An arginine flanked by acidic and aromatic residues marks a helical face of the target, a DUF6673 domain-containing protein. The binder is a nanobody, and both chains are numbered sequentially, without an antibody scheme. All structures and shifts in binding come from computation, not experiment.

Target sequence: MRANVSGKKIDSIRVDTGVKKIEVNDEGETISLNFADQSFPARYFAMVDEFQAQQDVFRQEAEQLDREREEKKLSEYDHSRKVAAFNLKIHEFFKDRVDGLFGEGTCRKVFGDIVPSLDLYVDFINQLAPYFEKYSKERQKKLMQKYNPKRKGNV

Starting nanobody: QWQLVESGGGLVQAGGSLRLSCTASGFKLSLLDVGWYRQTAGNEREWVAFISQRGKTDYADSVEGRFTISRDNAKNTVYLQMNSLKPEDTAVYYCAASTVGTRYDIGGAYWGQGTPVTVSS

Initially, binder D33 forms a salt bridge with that arginine, R59, while the CDR3 loop lies along the target's helices. Each variant is built on and compared with the baseline, the best design so far.

The swap T102H in CDR3 is predicted to bind worse. Threonine rests against target A62, L65 and F86, where an imidazole ring may fit poorly, though the variant cannot be placed reliably.

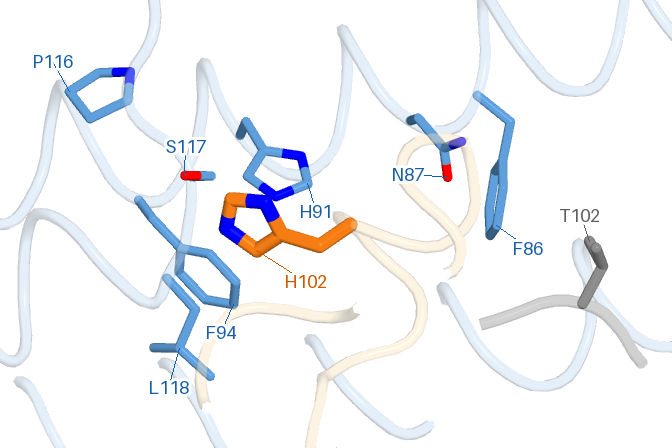
T102H overlaid on the earlier pose near target F86, N87 and L118, with the old side chain gray, the new one orange and target residues blue. The close-ups each come from a single predicted structure, whose polar contacts are dashed; only those that persist from model to model count as bonds in the text.

Combining L32N in CDR1 with Q53S in CDR2 weakens the modelled interaction. Both original residues only graze the target around Q55, and the new pose is uncertain, so the contacts do not explain the loss.

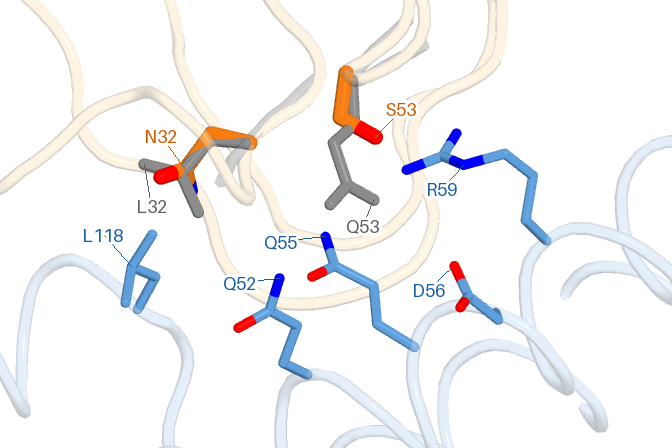
L32N and Q53S overlaid on the earlier pose, with target Q52, Q55, D56 and R59.

With T99W in CDR3, the modelled interaction gets stronger. Tryptophan keeps threonine's backbone hydrogen bond to target Q55 and adds packing against F51, Q55, F58, I90, F94, L118 and V122. The pose shifts and the binder's N-terminus loses contact with target I125 and N126, but filling this largely hydrophobic pocket probably outweighs that. This variant becomes the baseline.

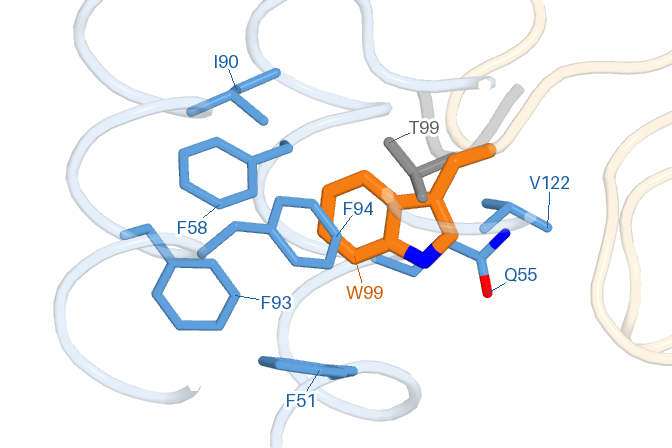
T99W among target F51, Q55, F58, I90 and F94.

W99S, at the same position, is predicted to bind far worse. No dependable pose emerges, but a small polar side chain presumably leaves the pocket around target F51, F58 and F94 unfilled.

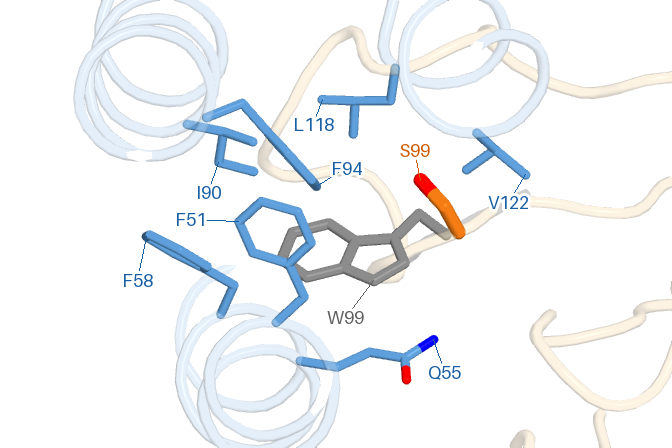
W99S overlaid on the earlier pose, with target F51, F58 and F94.

In CDR2, F50G makes the modelled interaction much weaker. The phenyl ring lies against target R59 and may also support the binder's own loops. Glycine could do neither, although this variant's placement is unresolved.

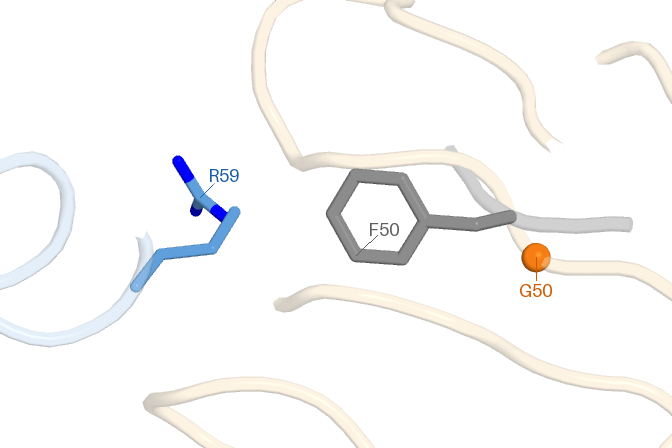
F50G beside target R59.

The CDR3 variant V100Y is predicted to bind much worse. Valine sits against target F58 and R59, in a space perhaps too tight for a phenol ring; there is no trustworthy pose to confirm this.

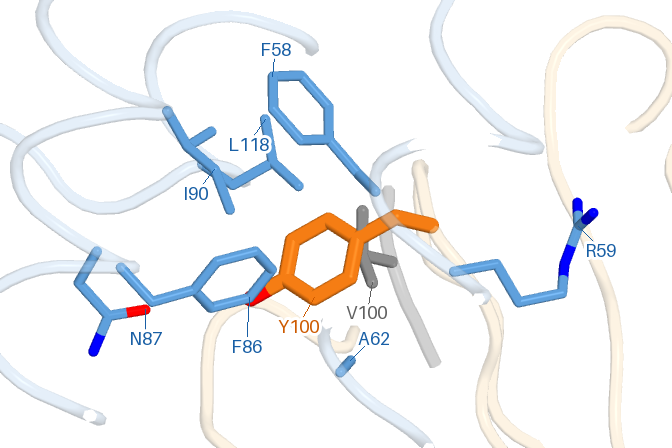
V100Y with target F58, R59, A62 and F86.

Further along CDR3, G107Y weakens the modelled interaction. Glycine only brushes target N87 and L118, whereas tyrosine reaches A62, V83 and F86. However, binder R103 loses its hold on target D66, and binder Y104 leaves target R69, suggesting that the new packing disturbs the rest of the loop.

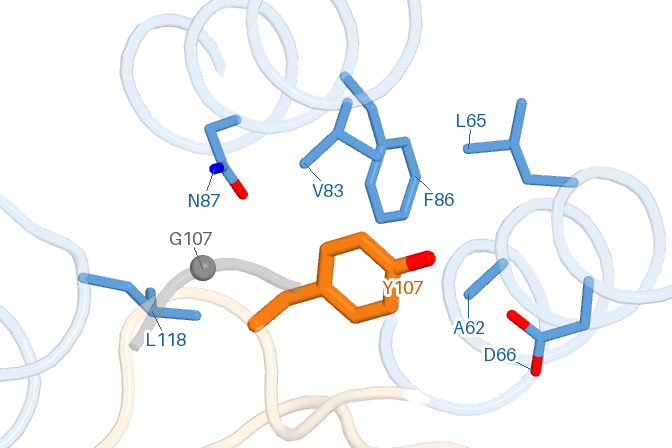
G107Y with target A62, D66, V83 and F86.

Next door, G108P is predicted to bind worse. Glycine lies at the edge of target D119, while proline makes no lasting contact. Binder K28 gains a salt bridge to target E133, but binder R103 and Y104 lose contacts with target D66 and E70, possibly because proline restricts the backbone.

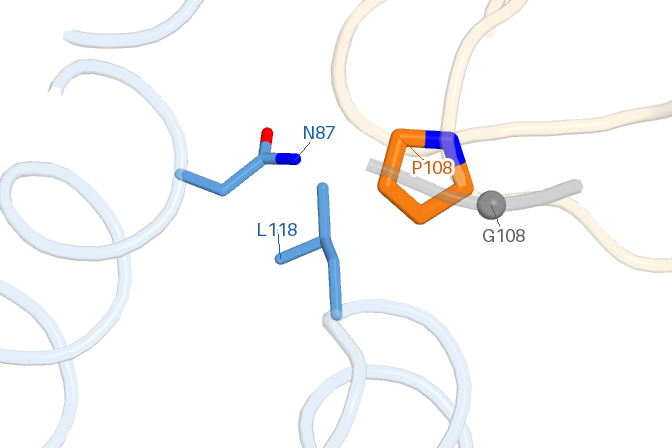
G108P near target N87 and L118.

The modelled interaction gets weaker with W99M. Methionine is hydrophobic but lacks the broad ring that meets target F51, F58 and F94. That explanation is tentative, since the pose is uncertain.

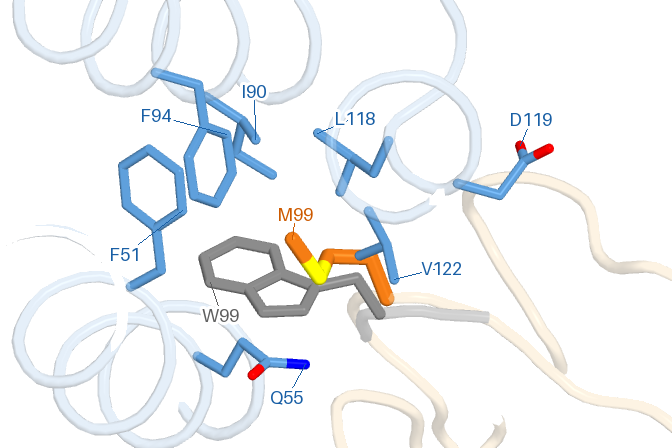
W99M with target F51, I90, F94 and L118.

G107S is predicted to bind better and joins the baseline. Serine turns a glancing approach to target N87 into a hydrogen bond, and binder R54 gains packing against target D56. A small hydroxyl side chain seems to fit where tyrosine was disruptive.

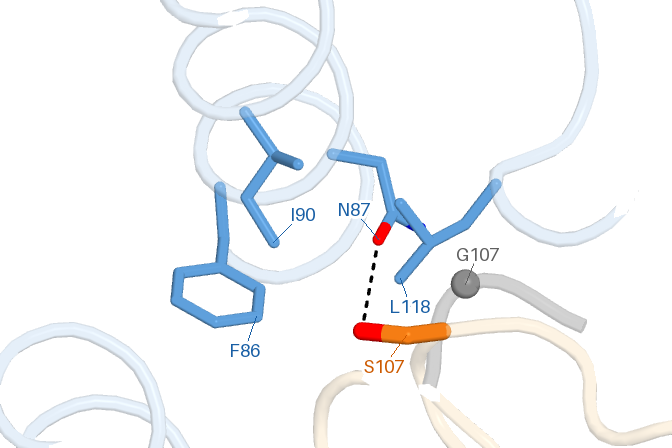
G107S with target F86, N87, I90 and L118.

D105Y, also in CDR3, strengthens the modelled interaction and is carried forward. Aspartate has no stable partner in the baseline; tyrosine contacts target A62, V83, F86, N87 and I90 and hydrogen-bonds to N87. A ring bearing a hydroxyl plausibly suits this nonpolar patch with its polar edge. Binder T102 and the backbone of Y104 also gain hydrogen bonds to target D66, though a few contacts elsewhere lapse.

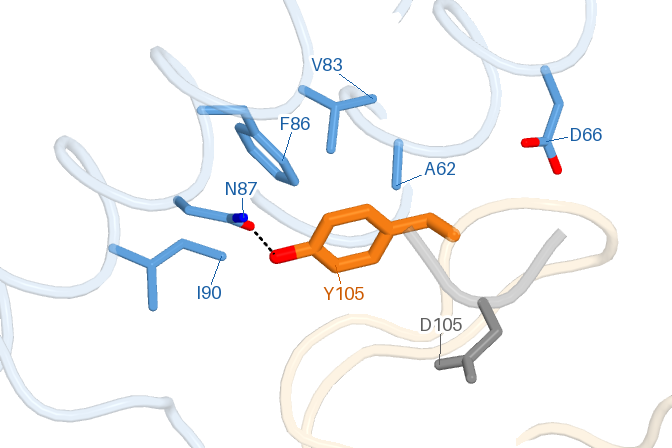
D105Y among target A62, V83, F86, N87 and I90.

From this baseline, Y105M is predicted to bind worse. Methionine retains neither the packing around target V83 and F86 nor the hydrogen bond to N87, so hydrophobicity alone appears insufficient.

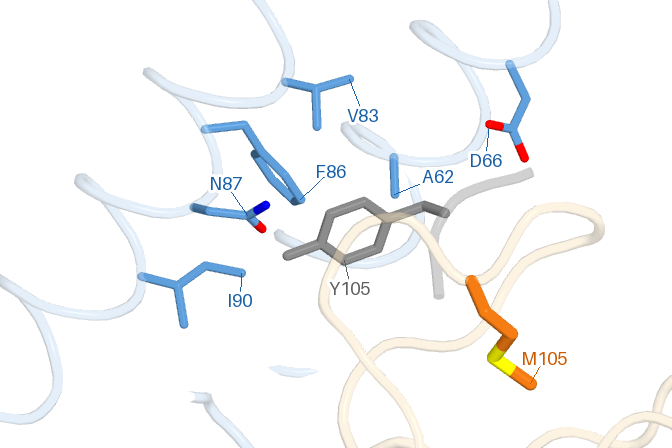
Y105M with target V83, F86 and N87.

With Y105G, the modelled interaction gets far weaker. The tyrosine's contacts vanish, as does the backbone hydrogen bond from binder L31 to target Q55. Glycine may loosen the loop as well as uncovering the patch.

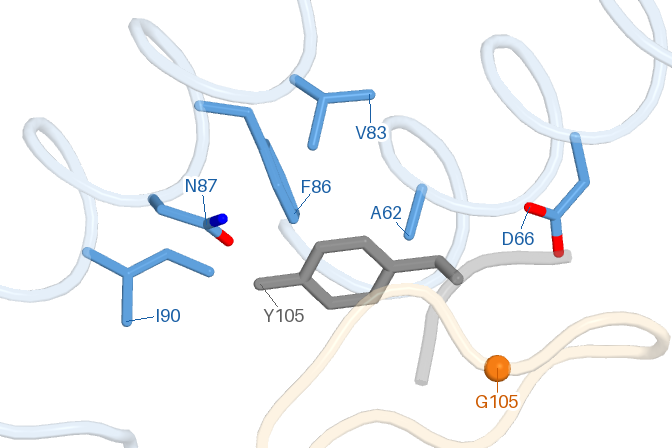
Y105G with target A62, V83, F86 and N87.

The W99L variant is predicted to bind worse. Leucine preserves the backbone bond to target Q55 and still touches F94, L118 and V122, but gives up packing with F51, Q54, Q55 and F58, apparently filling only part of the pocket. Binder S107 also loses its bond to target N87.

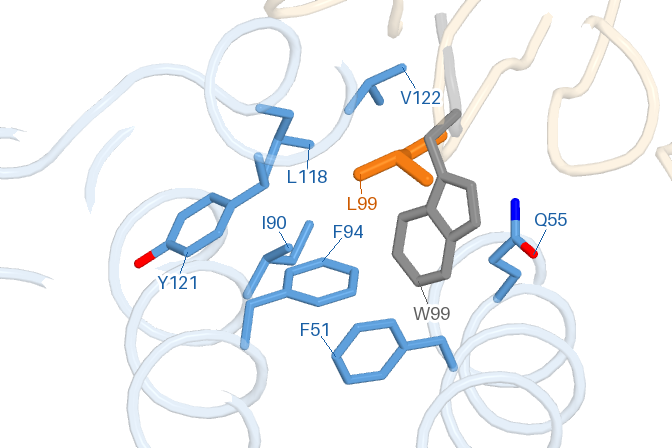
W99L with target F51, F94, L118 and V122.

Together, L31T in CDR1 and G101L in CDR3 make the modelled interaction stronger, and both enter the baseline. Their own contacts do not show why: position 31 keeps its backbone bond to target Q55, and position 101 still only skims R59. Elsewhere, binder L32 and F50 settle against target V122 and R59, respectively. Neither swap can be credited alone.

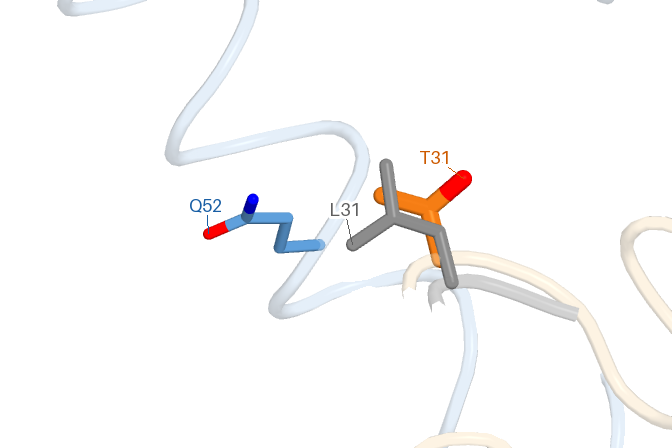
L31T near target Q52.

S52V in CDR2 leaves predicted binding about the same and is not retained. Valine makes fuller contact with target R59 than serine does, but binder F50 loses its contact with that arginine. Binder D33 replaces Q53 in hydrogen-bonding to target Q55, so gains and losses may cancel.

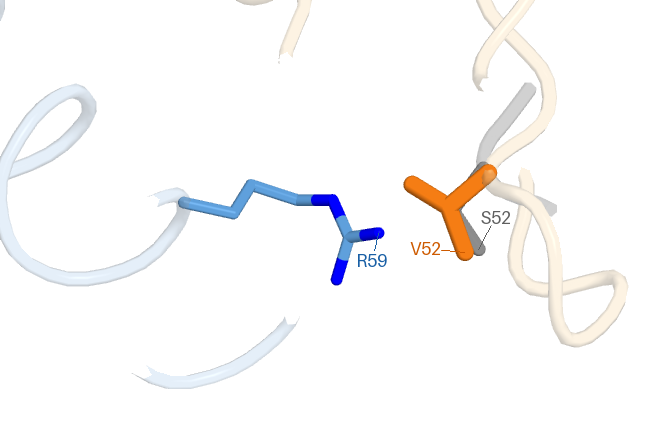
S52V beside target R59.

The pair D33S in CDR1 and T102V in CDR3 is predicted to bind far worse. Serine forfeits the salt bridge to target R59. Valine cannot make threonine's hydrogen bond to target D66 and, in a shifted pose, meets F58, R59 and F86 instead of A62 and E63. Either polar loss could matter, and their effects cannot be separated.

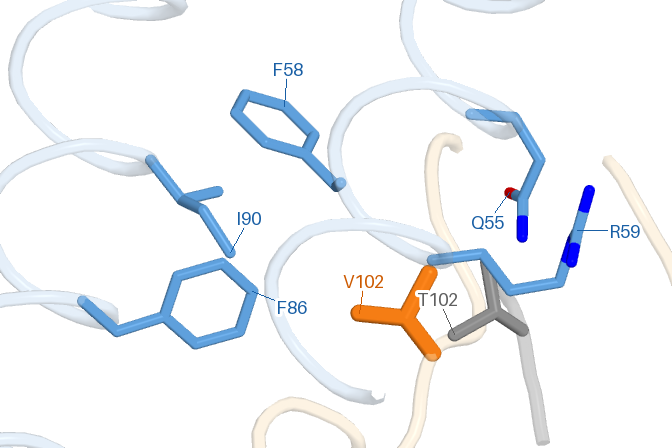
T102V with target F58, R59 and F86, the old binder overlaid on the new pose.

With W99F, the modelled interaction is essentially unchanged, and the baseline keeps tryptophan. Phenylalanine reaches less of the pocket but retains the backbone bond to target Q55 and packing with F51, Q55, F58 and F94. Set against leucine and methionine, this suggests that an aromatic ring is what matters.

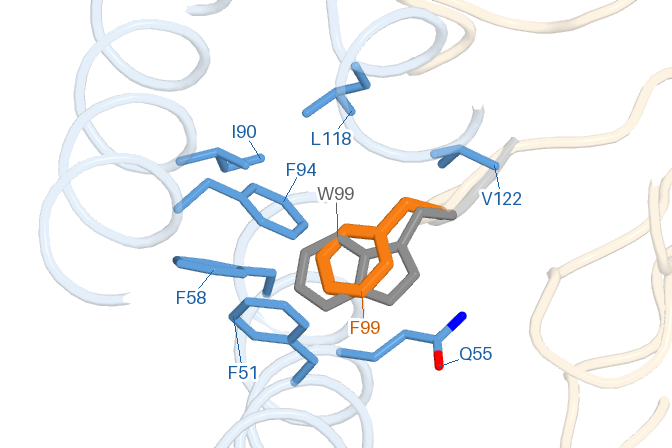
W99F among target F51, Q55, F58 and F94.

The best design overall carries L31T, T99W, G101L, D105Y and G107S. It is predicted to bind far better than the start, and its interface is modelled with confidence.

Final nanobody: QWQLVESGGGLVQAGGSLRLSCTASGFKLSTLDVGWYRQTAGNEREWVAFISQRGKTDYADSVEGRFTISRDNAKNTVYLQMNSLKPEDTAVYYCAASWVLTRYYISGAYWGQGTPVTVSS

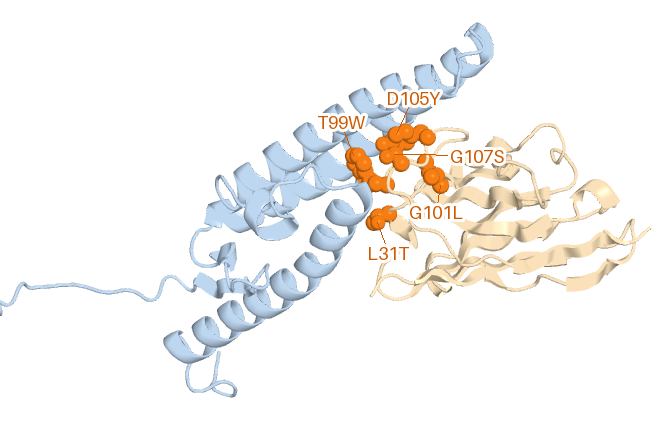
The final complex, with the target pale blue, the binder pale orange and side chains that differ from the start as orange spheres.

Against this target, the predictions favor two aromatic anchors in CDR3: tryptophan or phenylalanine at position 99, in the pocket lined by target F51, F58 and F94, and tyrosine at 105, covering target A62, V83 and F86 while hydrogen-bonding to N87. Around them they favor a compact valine at 100 and a serine at 107 that also bonds to target N87.

The best-ranked model also meets target R59 with an aspartate at binder position 33 and a phenylalanine at 50, and engages the acidic target residues D66 and E70 through binder T102, R103 and Y104. The predictions disfavor small or non-aromatic side chains at either anchor, bulky rings at 100, 102 or 107, proline at 108 and glycine at 50, along with the paired swaps L32N with Q53S and D33S with T102V.